Designing a minibinder against a conjugal transfer protein

A tyrosine sits on a strand of our target, a conjugal transfer protein from unclassified Gammaproteobacteria. Tyrosine is a versatile residue to have in a binding site, with a flat ring to lean against and a hydroxyl group for hydrogen bonds. The starting design, a helical minibinder of 91 residues, reaches it from two different helices.

Target sequence: MERLSGDIVLRSDITDLADARQVSRALNRLVKTGKLVKLGYGVYAKLARSEIAGVTYLNEGVLPTMRAALTRLNVRWETSPAEQDYQAGRSTQIPVNPTTKLKDRFRRQLRYRNMELIRE

Starting binder sequence: SRRAVRRIARAYLKELARVERGEAPRTSEARLFLRFYAELPPADQRRLRRFLESGDVAPFTPRLARLVRQALDAIYGGGAPPLRRALARVQ

Computed backbone of the complex, before any changes:
Amino acid sequence: MERLSGDIVLRSDITDLADARQVSRALNRLVKTGKLVKLGYGVYAKLARSEIAGVTYLNEGVLPTMRAALTRLNVRWETSPAEQDYQAGRSTQIPVNPTTKLKDRFRRQLRYRNMELIRE
Amino acid sequence: SRRAVRRIARAYLKELARVERGEAPRTSEARLFLRFYAELPPADQRRLRRFLESGDVAPFTPRLARLVRQALDAIYGGGAPPLRRALARVQ
């Protein structure tokens, strides 16, 4: 399993290894057992176990994981202007849940629990 | 519960102490939370540290409580109910 882009697993990465029905069953089992979470159609992320909070979570955080999914799908994206201003020192306001500016067409929904990818 | 909140807070405090000694956080959740901590203004860092020490939300301003809830959501996606619920009571 690659370590690229964090913990993203694409259905398309696996279909070369097994037939489509086998792949679907395996992915569904991994979701049901809490090893993966489905972010959207054909897009999954590995779950880590929390030793502190007692829940599963995304090892790299929600937003970085969703952005890694975009990268794995060959969708170009940029950080928000608020993020860029903060990182450049032009703002002291911490952008905790910033938008993501998409540079390519991408109509699919990405969601993790109560969090959605907020796009511009 | 208060007991669960104190346990979680002390676990984060232990990780903070490691980072202040120059060590790496032991878990990714700790790394993510402590990165958020490091980006806070010093006054907010002091308030959050007092919370971590006591498990009590009394030091929080409403703004800091919102920021911490958002950071927890950015890590857990709403999956840390004891801590998140305690912060929701801050007015």

All the structures here, and the effect of every mutation, are inferred from computer predictions rather than measured.

The tyrosine is Tyr57, and the binder meets it with Ser28 and Glu29 from helix 2 and with Ile75 and Tyr76 from helix 4. Nearby, binder helix 1 covers the target loop that carries Ile52 and Ala53. Helix 2 also runs past the target's Glu60, which forms a salt bridge with binder Arg31. Each mutant is made from the best design so far, called the template, and compared with it.

The first mutant combines E29H and I75Y, and it ranks far lower than the starting design. In the template, binder Glu29 hydrogen bonds to the target's Ser50 and to the backbone of Glu51 and Ile52, while binder Ile75 rests against Tyr57. The mutant cannot be placed reliably on the target, so it has no new contacts to read. Histidine may be a poor stand-in for the carboxylate, or tyrosine may be too bulky at position 75, and this pair cannot separate the two ideas.

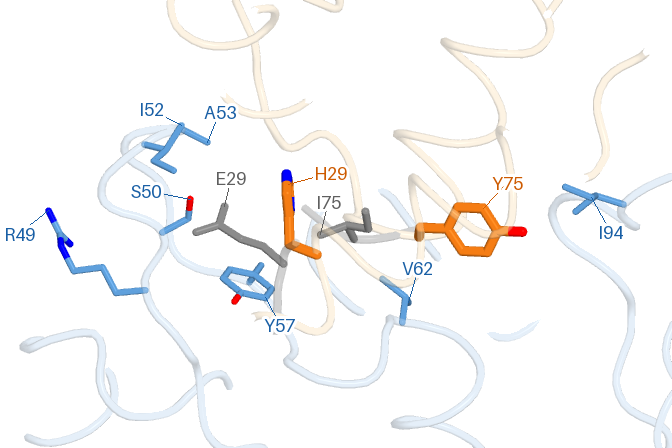
E29H and I75Y, with old side chains in gray, new ones in orange, and target residues including Ser50, Ile52 and Tyr57 in blue. These views use one predicted model apiece and draw its polar contacts as dashes; some don't hold up in repeat predictions, and the text doesn't count them.

G77A, in the loop after helix 4, is expected to reduce affinity sharply. The binder's glycine only grazes the target's Val62 and the stretch from Tyr112 to Met115, yet adding a methyl group leaves the binding mode uncertain. Glycine can adopt backbone angles that other residues find costly, and this loop may need that freedom.

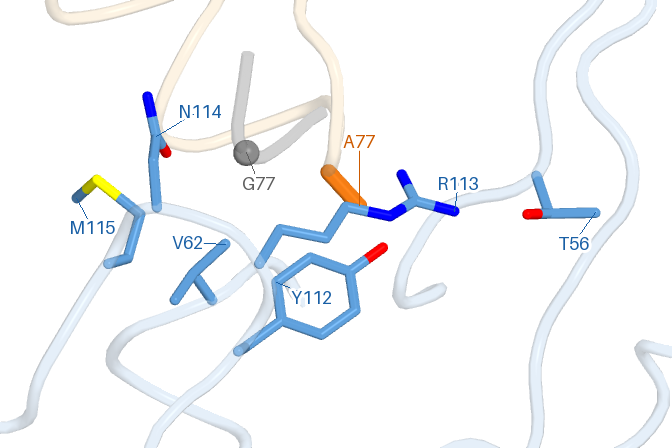
G77A, laid onto the template's pose, beside target Val62 and Tyr112 through Met115.

With L32K, in helix 2, the design comes out far behind in the prediction. Binder Leu32 lies against the target's Glu60, so a lysine could in principle add a salt bridge, but no dependable complex emerges. Glu60 already has a partner in binder Arg31, and a compact nonpolar side chain may suit the neighboring position better than another positive charge.

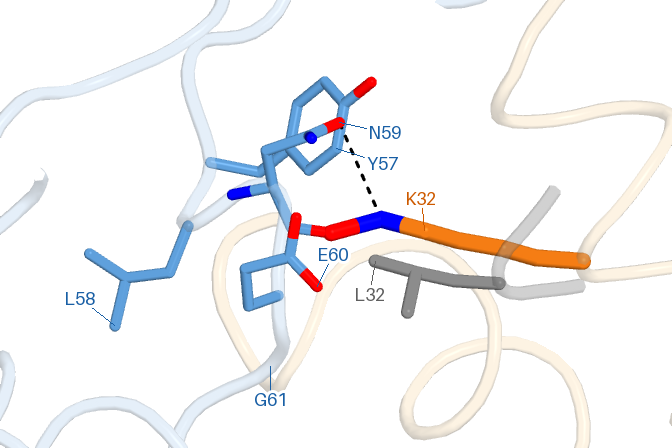
L32K with target residues Tyr57 through Gly61.

Pairing T27E with L32K gives a mutant that is expected to be a much weaker binder. Thr27, in the loop before binder helix 2, makes only glancing contact with the target's Glu51, Ile52 and Tyr57. The mutant has no well-defined position on the target. Since L32K does that alone, we learn only that the added glutamate does not rescue it.

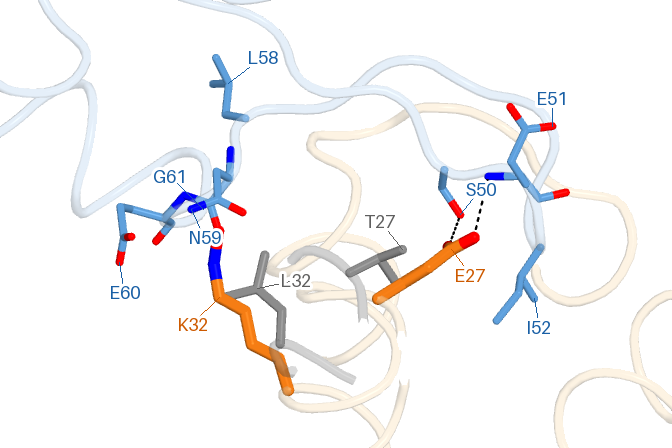
T27E and L32K with target residues including Glu51, Ile52 and Glu60.

L32R ranks far below the template. Arginine offers longer reach and more hydrogen bond donors than lysine, yet the leucine's contact with target Glu60 again gives way to an unresolved interface. Taken together, the two substitutions suggest that position 32 does not welcome a long, positively charged side chain.

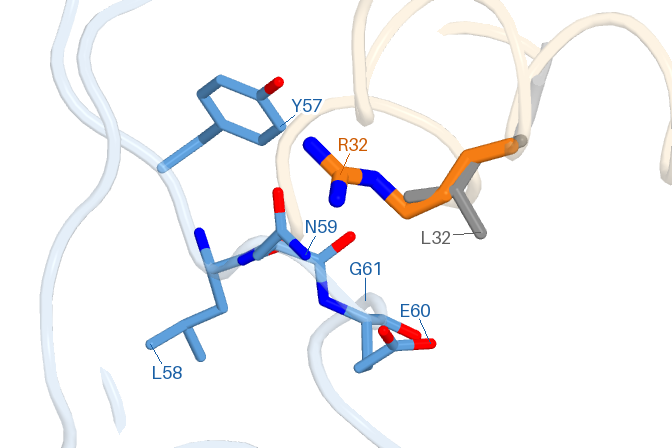
L32R, laid onto the template's pose, near target Tyr57, Asn59 and Glu60.

A4E, in helix 1, is expected to enhance affinity, and this mutant becomes the template. Neither the alanine nor the glutamate keeps a consistent contact with the target. Elsewhere, binder Asp73 settles against target Met115, while binder Ile8 loses touch with Ile52 and binder Ser28 with Tyr57. These shifts do not clearly explain the gain. One possibility is that glutamate steadies the arginine-rich start of the helix, where a negative charge also suits the helix dipole.

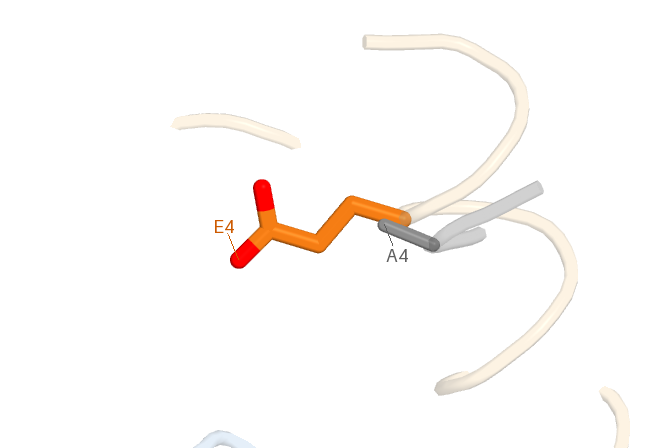
A4E, with no target residue close enough to be drawn.

Adding L13A and A17R, also in helix 1, puts the design ahead in the prediction, and both are carried forward with A4E. Neither position engages the target steadily before or after the change, although the packing of binder Ile75 against target Tyr57, seen in the starting design, shows up again. The benefit is probably indirect, perhaps a change in how helix 1 sits against the rest of the binder. Neither mutation can be credited on its own.

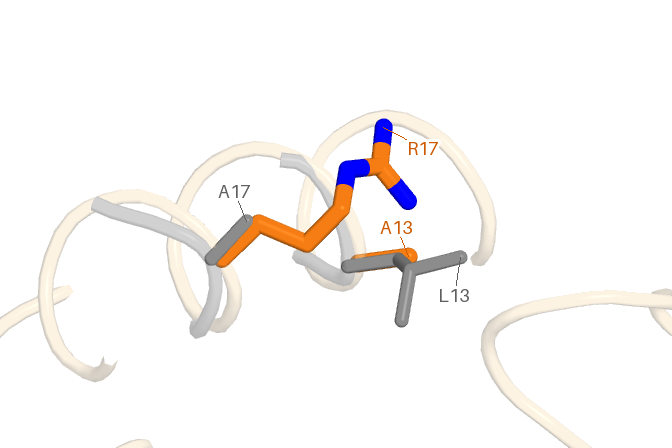
L13A and A17R, with no target residue near enough to appear.

G78A, in the loop after helix 4, ranks far lower than this new template. Binder Gly78 only brushes the target's Asn114, whereas the alanine packs against it and hydrogen bonds to it through its own backbone. However, the template has a backbone-to-backbone hydrogen bond between binder Gly77 and Asn114, and that disappears, as does the contact of binder Ile8 with target Ala53. The new local contacts seem to come at the price of a better loop arrangement.

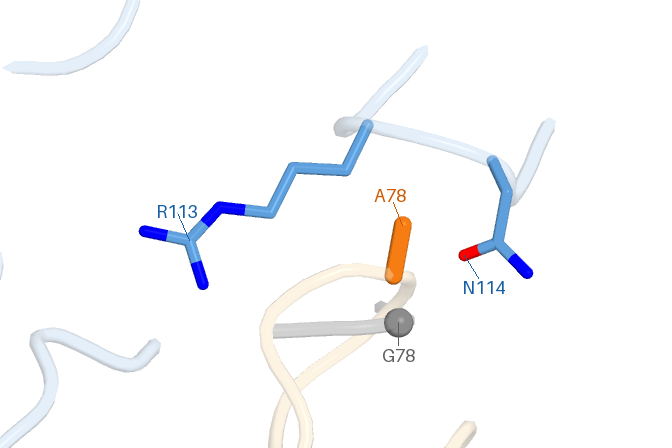
G78A beside target Arg113 and Asn114.

The mutant carrying L40V and G77S is expected to be a far weaker binder. Position 40, in the loop after helix 2, skims the target's Ile94 with either side chain. Binder Ser77 lies against target Tyr112 and Met115 but lacks the glycine's backbone bond to Asn114. Farther away, binder Ile8 moves from Ala53 to Ile52, and binder Ser28 changes how it hydrogen bonds to Asn59. The earlier G77A result makes the serine the likelier cause, though the valine may contribute.

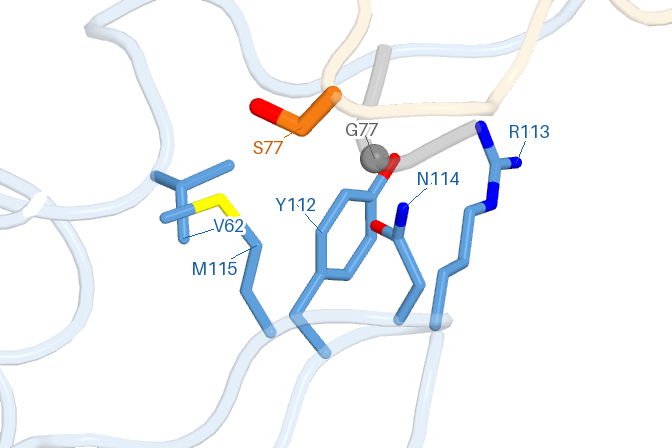
G77S with target residues including Tyr112, Asn114 and Met115.

Y76F, at the end of helix 4, comes out far behind in the prediction. Phenylalanine keeps the tyrosine's packing against the target's Ala53, Val55 and Tyr57, along with its backbone hydrogen bond to Arg113. The differences lie elsewhere. Binder Ser28 gains contacts with Tyr57 and Asn59, but binder Ile8 leaves Ala53, binder Thr27 leaves Glu51, and binder Glu29 loses its bond to the Glu51 backbone. Only a hydroxyl has been removed, so that group may help seat the binder against this target loop, although the contacts do not show how.

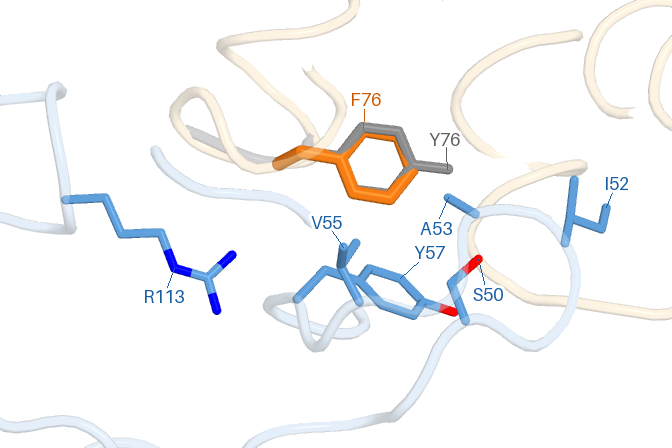
Y76F among target Ala53, Val55, Tyr57 and Arg113.

Together, E39Y and Y76L are expected to reduce affinity greatly. In the template, Glu39 on binder helix 2 hydrogen bonds to the target's Tyr86 and lies against both it and Ile94, while binder Tyr76 covers Ala53, Val55 and Tyr57. The mutant yields no trustworthy arrangement of the two chains. Leucine lacks both the ring and the hydroxyl of tyrosine, which could be enough, but the effect of replacing Glu39 remains unknown.

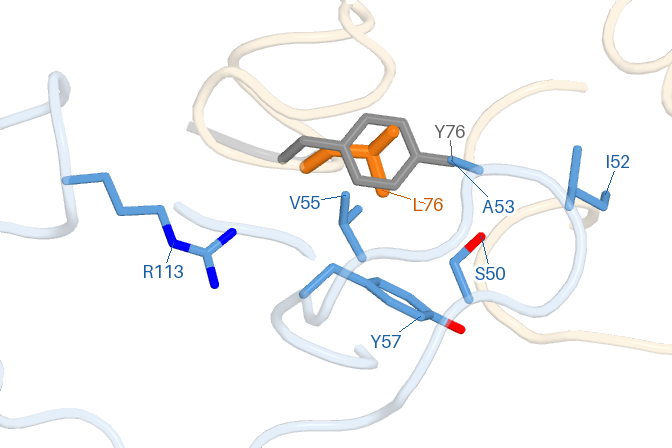
Y76L with target residues including Ala53, Val55 and Tyr57.

E29Q ranks far lower than the template. Glutamine is nearly the same size and shape as glutamate, yet the binder's hydrogen bonds to target Ser50 and the Glu51 and Ile52 backbone give way to an uncertain pose. A carboxylate accepts hydrogen bonds at both oxygens, which suits a loop offering backbone NH groups beside a serine hydroxyl. Glutamine replaces one acceptor with a donor and removes the charge, probably spoiling that match.

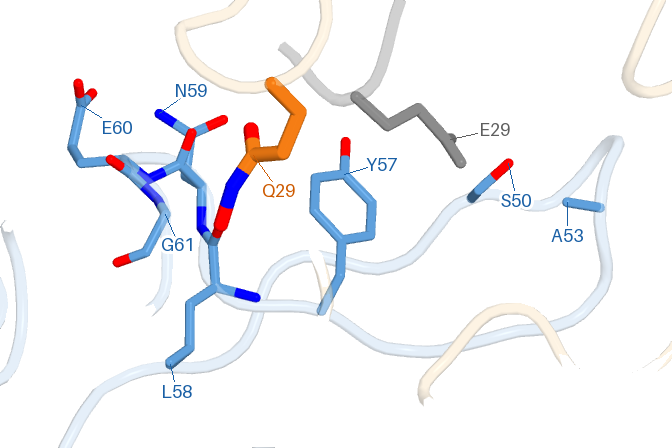
E29Q with target residues including Ser50, Ala53 and Tyr57.

With E29V, the design is expected to be a much weaker binder. Binder Glu29 also packs against the target's Ile52 and Tyr57, which might seem good company for valine, but the mutant finds no convincing place on the target. A short nonpolar side chain cannot make the glutamate's hydrogen bonds, and hydrophobic character apparently does not make up for them.

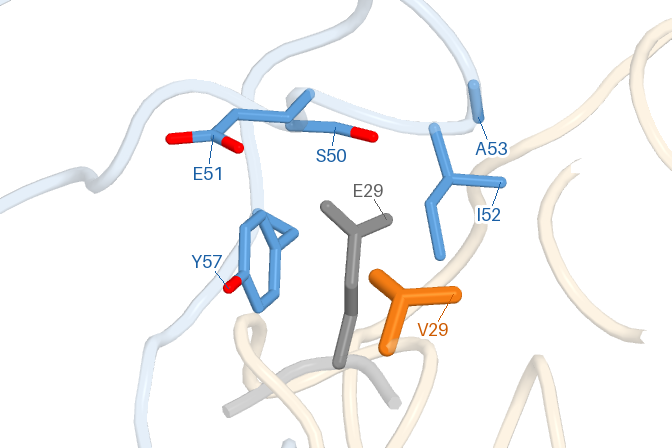
E29V, laid onto the template's pose, beside target Ser50 through Ala53 and Tyr57.

The combination of G77L and R84Y falls far behind in the prediction. In the template, binder Gly77 bonds to the backbone of target Asn114, and Arg84, on binder helix 5, just reaches the same residue. The mutant's interface is too uncertain to describe. The earlier glycine substitutions point toward the leucine, though this pair does not isolate it.

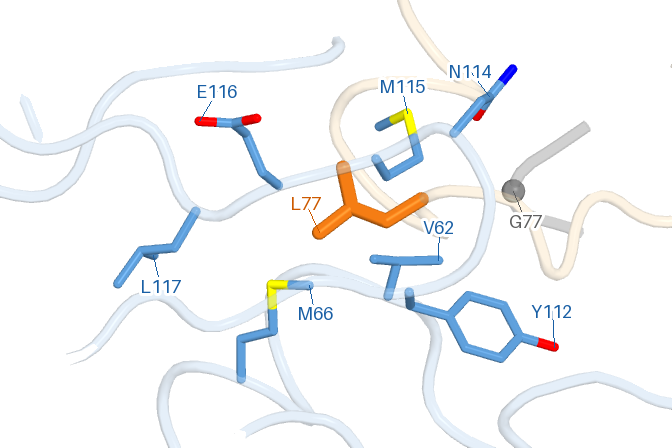
G77L, laid onto the template's pose, near target Val62, Tyr112, Asn114 and Met115.

E29N is expected to reduce affinity by a wide margin. The binder glutamate's hold on target Ser50 and the adjoining loop is replaced by no reliable binding mode. Asparagine is polar, but it is neutral and shorter, so it probably has neither the charge nor the reach that this spot favors.

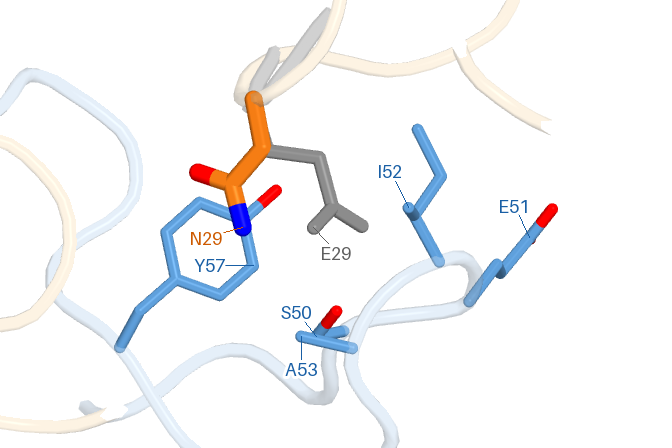
E29N, laid onto the template's pose, with target Ser50, Glu51, Ile52, Ala53 and Tyr57.

On its own, G77L ranks far below the template. Where binder Gly77 paired with the backbone of target Asn114, the leucine version has no settled position, so R84Y is not needed to produce a large loss. Because even alanine fares badly here, the likely problem is having a side chain at all, whether it crowds the target or restricts the loop.

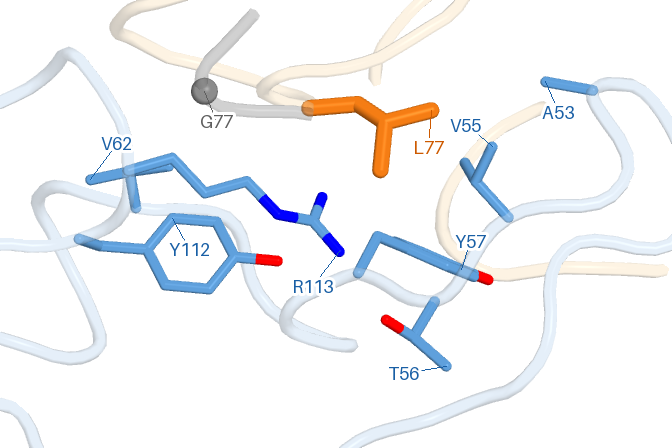
G77L, laid onto the template's pose, with target residues including Tyr57, Val62 and Tyr112.

The mutant with G77F and R84L is expected to be a far weaker binder. It alters both the glycine that bonds to target Asn114 and the arginine that lightly touches it, and no clear complex results. A large ring at position 77 fits the pattern of the smaller replacements, while the leucine's share cannot be judged.

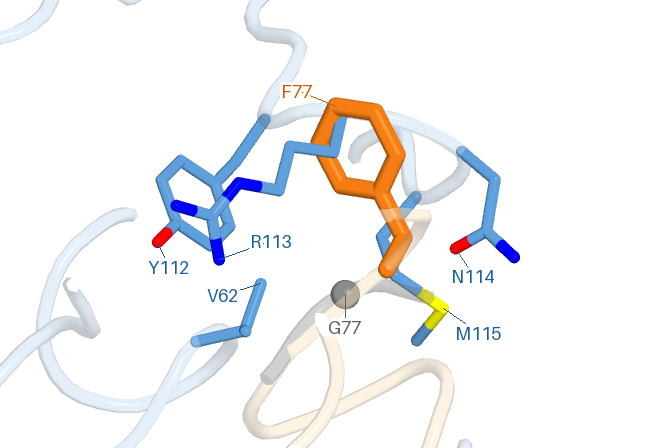
G77F, laid onto the template's pose, beside target Val62 and Tyr112 through Met115.

The best design overall carries A4E, L13A and A17R. It ranks far higher than the starting design, and its interface is predicted with confidence.

Final binder sequence: SRREVRRIARAYAKELRRVERGEAPRTSEARLFLRFYAELPPADQRRLRRFLESGDVAPFTPRLARLVRQALDAIYGGGAPPLRRALARVQ

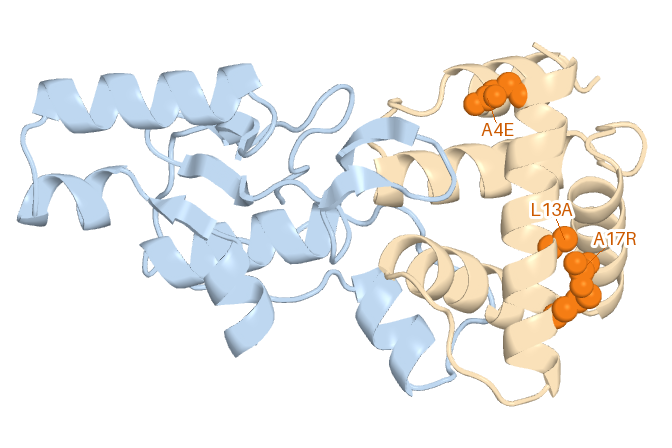
The whole final complex, with the target in pale blue, the binder in pale orange, and the side chains that differ from the start as orange spheres.

For this target, the predictions favor a binder that surrounds Tyr57 and grips the loop next to it. They call for glutamate at binder position 29, bonding to target Ser50 and the backbone of Glu51 and Ile52. They prefer tyrosine at 76, hydroxyl included, over the target's Ala53, Val55 and Tyr57, and leucine rather than lysine or arginine at 32, against Glu60. Glycines at 77 and 78 appear to let the binder's backbone meet that of Asn114.

Other contacts complete the modelled interface, though none is tested alone. Binder Arg7, Ile8, Ala11 and Tyr12 engage the target's Ile52 and Ala53. Binder Arg31 pairs with Glu60, binder Glu39 bonds to Tyr86, binder Ile75 leans on Tyr57, and the backbone of binder Ala74 bonds to that of Val62.

The predictions argue against neutral substitutes at binder position 29, positive charge at 32, loss of the hydroxyl at 76 and added side chains at 77 or 78, however conservative the swap looks. They favor keeping that core intact and adjusting helix 1 at positions away from the target, with glutamate at 4 and the pairing of alanine at 13 with arginine at 17.